# Fitting an antibody to the acidic face of an acyl carrier protein

The starting design is an antibody Fv, made of heavy (HC) and light (LC) chain variable domains, that sits on a strongly acidic surface of the acyl carrier protein from Coprococcus catus. All structures and outcomes here come from computation, with no affinity measurements behind them.

Target sequence: MTRDQVKDIVFRTFTDVIADDEIEITEDSGIMDDLDMDSIEMQEVFSDLEEEFEVEILDSMLKRMITIGDVIDVMTELQGKAD

Starting design: VH: QVQLQESGPGLVKPSETLSLTCTVSGGSVSSRRAYWGWIRQPPGKGLEWIGSISHSGSTNYNPSLKSRVTISVDTSKNQFSLKMNSMTAADTAVYYCARLHVRFDRRSDYYLYVYLAYWGQGTLVTVSS VL: QSALTQPPSVSGAPGQRVAISCTGSSANIGAGIAVHWYQQLPRTAPKLLIYGNSKRISGVPDRFSGSQSGTSASLVITGLQPEDEADYFCQSLDSSTNHVVFGTGTKVTVL

Numbering runs sequentially along each chain. Antibody residues carry HC or LC, and residues without a chain label belong to the target.

The heavy chain makes most of the contacts. In CDR-H1, HC R32 pairs with D20 and E22, and HC R33 with E41. The long CDR-H3 runs from D16 across to D38, I40, E44, D48 and E51, while the light chain meets Q43, E44 and D48. Each trial is compared with the parent sequence, the best design up to that point.

## The charged contacts of the loops

The first trial, HC R103L/R106L, ranks far worse. In the parent sequence, HC R103 forms salt bridges with E44 and D48, and HC R106 with D16. Leucine can make none of these, and the mutant has no reliable docked position. Lost charge pairing is a likely cause, though the two mutations cannot be separated here.

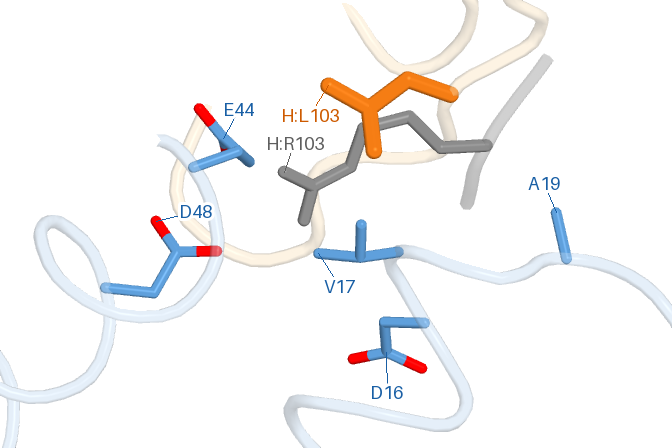
HC R103L near target D16, V17, E44 and D48, with the old side chain in gray, the new one in orange and target residues in blue. Throughout, dashed lines are the polar contacts of just the one model drawn; the text goes by what most predictions agree on, which may be fewer bonds.

LC K55R is predicted to be tolerated, with no real gain. The lysine in CDR-L2 pairs with D48, and arginine's broader charged tip also reaches E51. Meanwhile HC Y115 stops resting against E44, which may offset the benefit. The lysine stays.

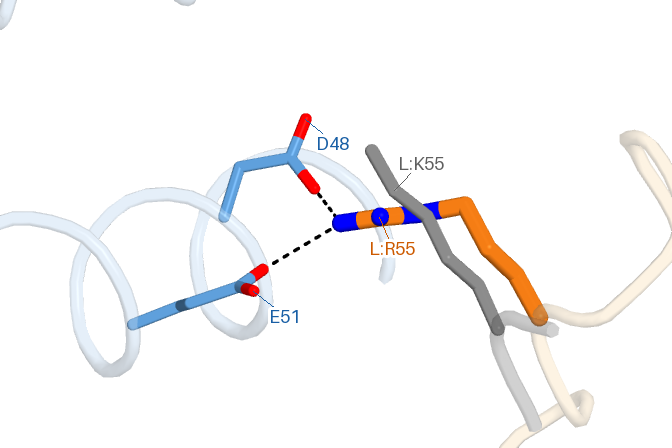
LC K55R beside target D48 and E51.

With HC R32K/R103W and LC S58Q, predicted affinity falls steeply. The original residues pair with D20 and E22, pair with E44 and D48, and lie against Q43, respectively. The mutant finds no dependable pose, so there are no new contacts to inspect. As in the first trial, the charge at HC 103 is gone, making it a suspect.

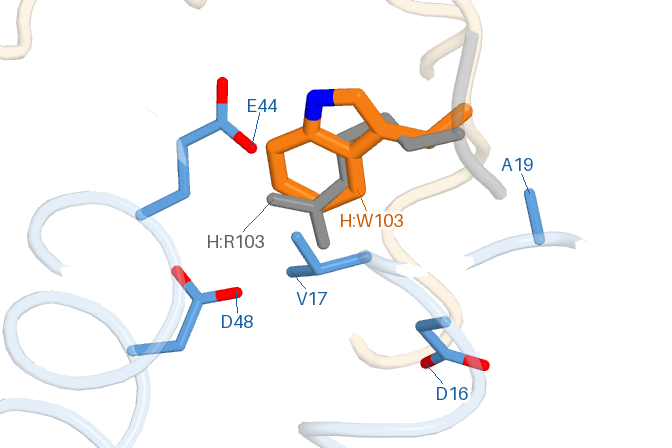
HC R103W with target V17, A19, E44 and D48.

HC F104R/Y113W ranks better and becomes the parent sequence. HC R104 keeps the phenylalanine's backbone hydrogen bond to D16 and its packing on D16 and A19, and adds a salt bridge to D21. Neither residue at HC 113 touches the target consistently. The new charge pair is a plausible explanation, but the tryptophan may contribute, and other contacts shift too, including the loss of the HC R107 bridge to E51.

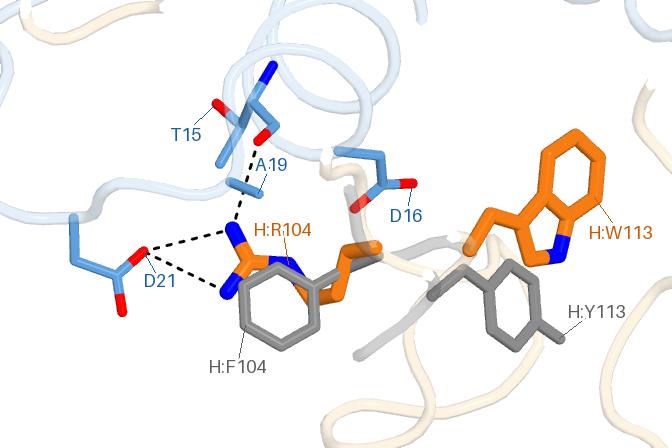
HC F104R/Y113W, with target T15, D16, A19 and D21.

The modelled interface deteriorates sharply with HC R104F/Y115W. The restored phenylalanine only grazes D16 and A19, losing both the D21 bridge and the backbone hydrogen bond. HC W115 still lies against E44 but lacks the tyrosine's hydrogen bond to it. Either loss could matter, and both mutations are dropped.

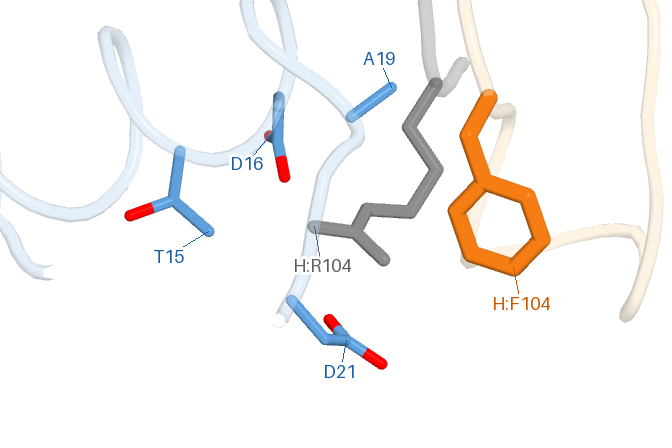
HC R104F near target D16, A19 and D21.

## Around target I40 and E41

Predicted affinity rises with LC Y51M, which is carried forward. At this framework position, tyrosine contacts E44, whereas methionine lies along both Q43 and E44. Nearby, HC Y115 gains packing on I40 and HC Y118 a hydrogen bond to D38. A slimmer, flexible side chain may let both chains settle more closely on this helix.

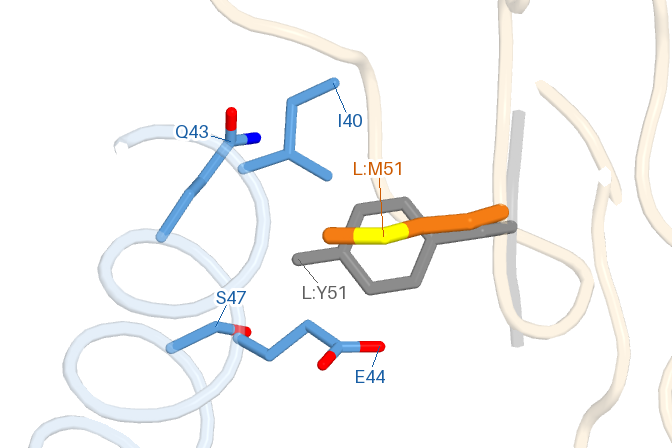
LC Y51M beside target I40, Q43, E44 and S47.

HC R33Y is predicted to be severely damaging. The arginine lies against I18, D36 and M37, hydrogen bonds to the I18 backbone and pairs with E41. Tyrosine finds packing on I18, I23 and L35 and a hydrogen bond to the L35 backbone, but loses the salt bridge. This suggests that hydrophobic contact cannot replace the charge here, so the arginine stays.

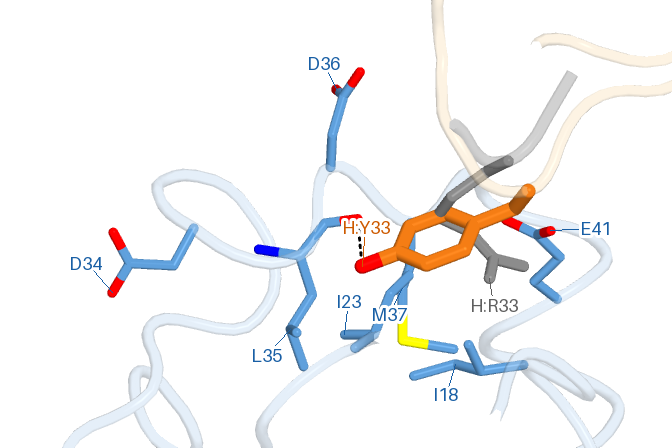
HC R33Y among target I18, I23, L35, D36, M37 and E41.

HC H101R/R104G also ranks much lower. HC R101 gains salt bridges to E41 and E44 but gives up the histidine's hydrogen bond to D38 and its packing on I40. Glycine at HC 104 keeps only the backbone bond to D16, and HC R106 loses its contacts with D48, E51 and E52. Glycine may loosen the loop, or arginine may displace it. Either way, the new salt bridges do not rescue the pair.

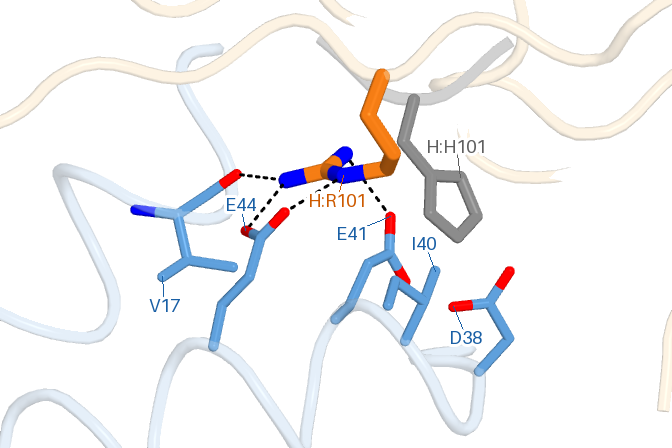
HC H101R with target V17, D38, I40, E41 and E44.

## CDR-L2 and the flanks of CDR-H3

HC A34G with LC K55R improves the modelled interface, and both enter the parent sequence. LC R55 again extends the D48 pairing to E51, and it trades a hydrogen bond to S47 for one to the E44 backbone. HC 34 makes no lasting target contact as either residue. Since LC K55R alone was neutral earlier, the gain may depend on the glycine or on the mutations adopted in between.

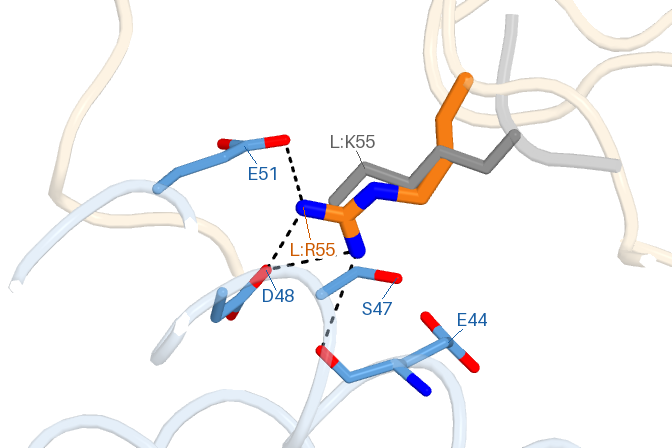
LC K55R near target E44, S47, D48 and E51.

Next, HC V102S/R106H with LC M51Y ranks far worse. HC 102 is marginal to the interface before and after. HC H106 still hydrogen bonds to D16, but loses the arginine's salt bridge to it and the hydrogen bond to T15. LC Y51 keeps the methionine's contact with E44 but not with I40. Reversing a helpful mutation probably costs something, though its share is unknown.

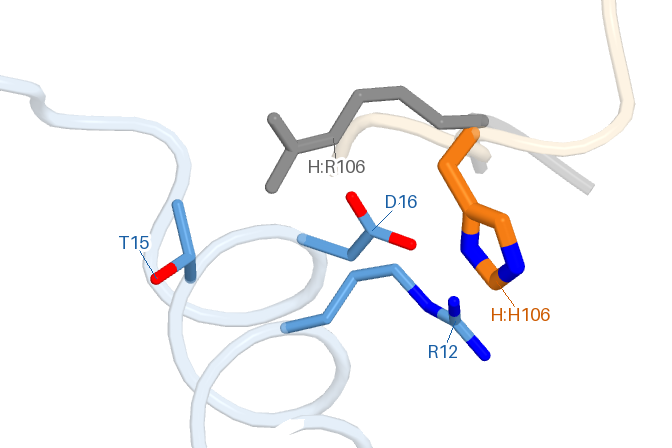
HC R106H with target R12, T15 and D16.

The combination of HC L112P/Y118W and LC S58T is predicted to be advantageous and becomes the parent sequence. HC W118 covers D38 and I40 as the tyrosine did, with a hydrogen bond to D38 in place of one to S39. LC T58 hydrogen bonds to Q43 through both backbone and side chain, where serine only brushed it, and LC R55 adds a bridge to E44. HC 112 has no regular target contact either way, though proline may stiffen the loop. No single mutation can take the credit.

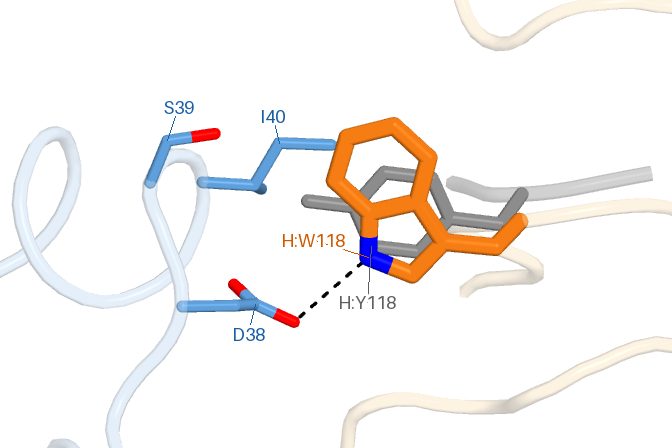
HC Y118W beside target D38, S39 and I40.

LC I57L leaves predicted affinity essentially unchanged. Leucine rests on I40, which isoleucine hardly reaches, but LC M51 loses contact with Q43. This looks like an even exchange, and the isoleucine stays.

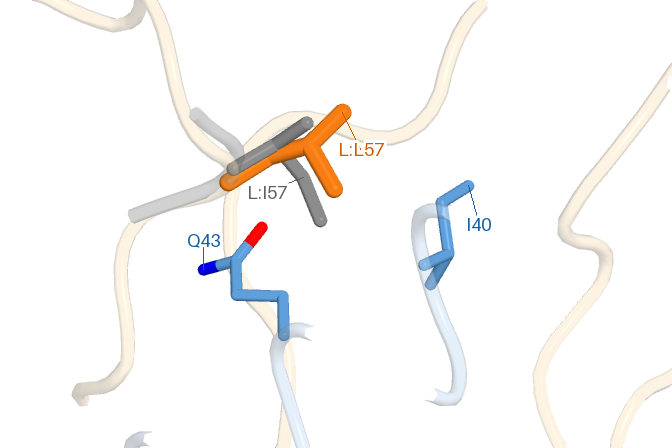
LC I57L near target I40 and Q43.

## The contacts facing target D16, E44 and D48

HC R103S/R104H ranks lower. Serine keeps contact with V17 and hydrogen bonds to E44, but the arginine's salt bridges to E44 and D48 disappear. HC H104 holds the backbone bond to D16 while losing the bridges to D16 and D21. Both sites give up charge pairing, so this trial alone cannot say which matters more.

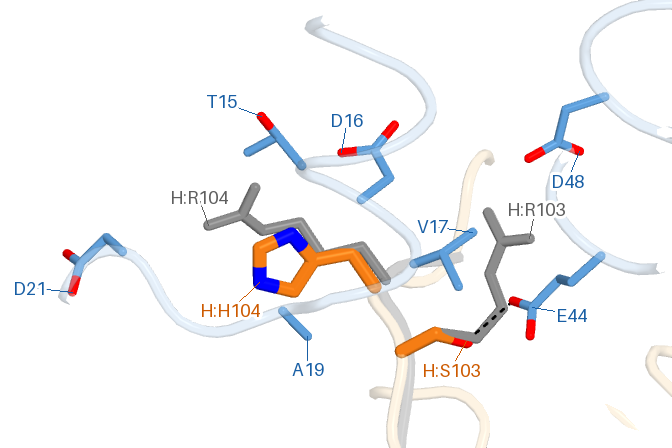
HC R103S/R104H with target D16, V17, D21, E44 and D48.

Predicted affinity drops a long way with HC H101Q and LC R55K. Glutamine retains contact with E41 but loses the histidine's hold on D38 and I40. Lysine pairs only with D48, where arginine also reaches E44 and E51. The earlier neutral swap at LC 55 casts suspicion on HC 101, although the parent sequence has changed since then.

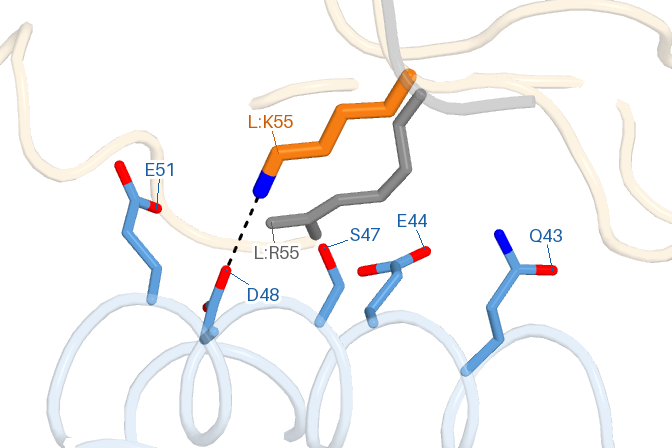
LC R55K near target E44, S47, D48 and E51.

HC R104H on its own ranks level with the parent sequence, which is retained. Histidine loses the D16 and D21 salt bridges, yet keeps the backbone bond and packs on D16 and A19. Those bridges therefore appear dispensable in this setting, pointing to HC R103S as the likely cost in the earlier pair.

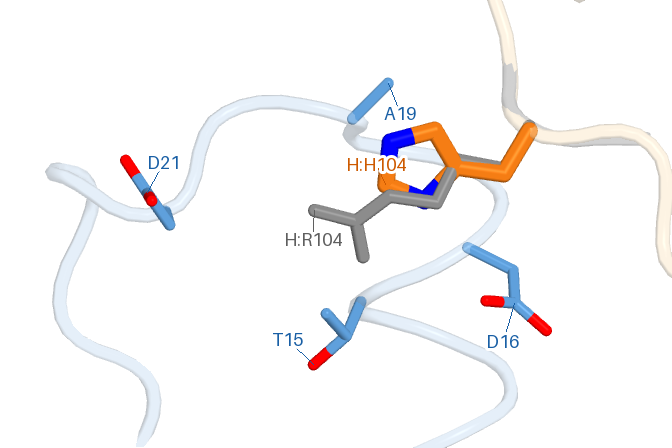
HC R104H beside target D16, A19 and D21.

HC R103L alone is predicted to be highly damaging. Leucine packs on V17 and E44 just as arginine does, but cannot pair with E44 or D48. HC W113 and HC Y115 lose their contacts with E44 as well. Polar interactions seem essential here, which would also fit the milder decline with serine, a residue that can still hydrogen bond to E44.

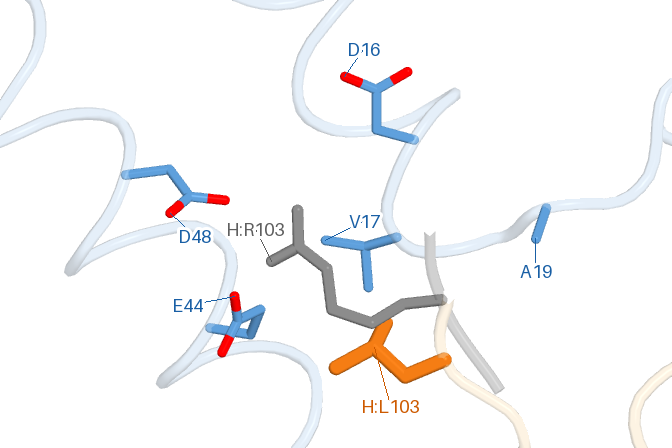
HC R103L with target V17, A19, E44 and D48.

## The assembled interface

The best design carries HC A34G/F104R/L112P/Y113W/Y118W and LC Y51M/K55R/S58T. It ranks far higher than the start, and its interface is modelled with confidence.

Final design: VH: QVQLQESGPGLVKPSETLSLTCTVSGGSVSSRRGYWGWIRQPPGKGLEWIGSISHSGSTNYNPSLKSRVTISVDTSKNQFSLKMNSMTAADTAVYYCARLHVRRDRRSDYYPWVYLAWWGQGTLVTVSS VL: QSALTQPPSVSGAPGQRVAISCTGSSANIGAGIAVHWYQQLPRTAPKLLIMGNSRRITGVPDRFSGSQSGTSASLVITGLQPEDEADYFCQSLDSSTNHVVFGTGTKVTVL

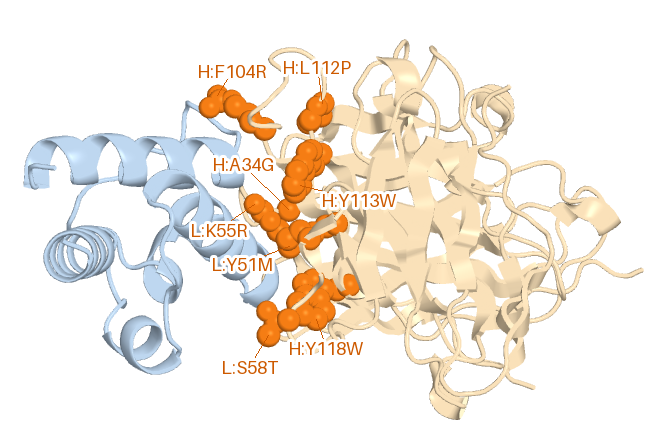
The whole final complex, with the target in pale blue, the binder in pale orange and side chains that differ from the start as orange spheres.

The predictions favor well-placed positive charge. The clearest cases are arginine at HC 103, facing E44 and D48, and at HC 33, facing E41. Arginines at HC 32, HC 106 and LC 55 pair with further acidic residues, though their individual importance is less certain. HC 104 accepts arginine or histidine, both of which pack on D16 and bond to its backbone.

Around I40 and Q43, the models favor close packing and hydrogen bonds. Methionine is preferred to tyrosine at LC 51, while HC W118 and LC T58 have support as part of a group. HC H101 and HC Y115 are worth keeping, although they were only replaced alongside other mutations.

The main thing to avoid is exchanging HC R33 or HC R103 for a hydrophobic or aromatic side chain, even one that packs well. Nor should an extra salt bridge be assumed to raise predicted affinity, especially when it comes at the expense of contacts with D38 and I40.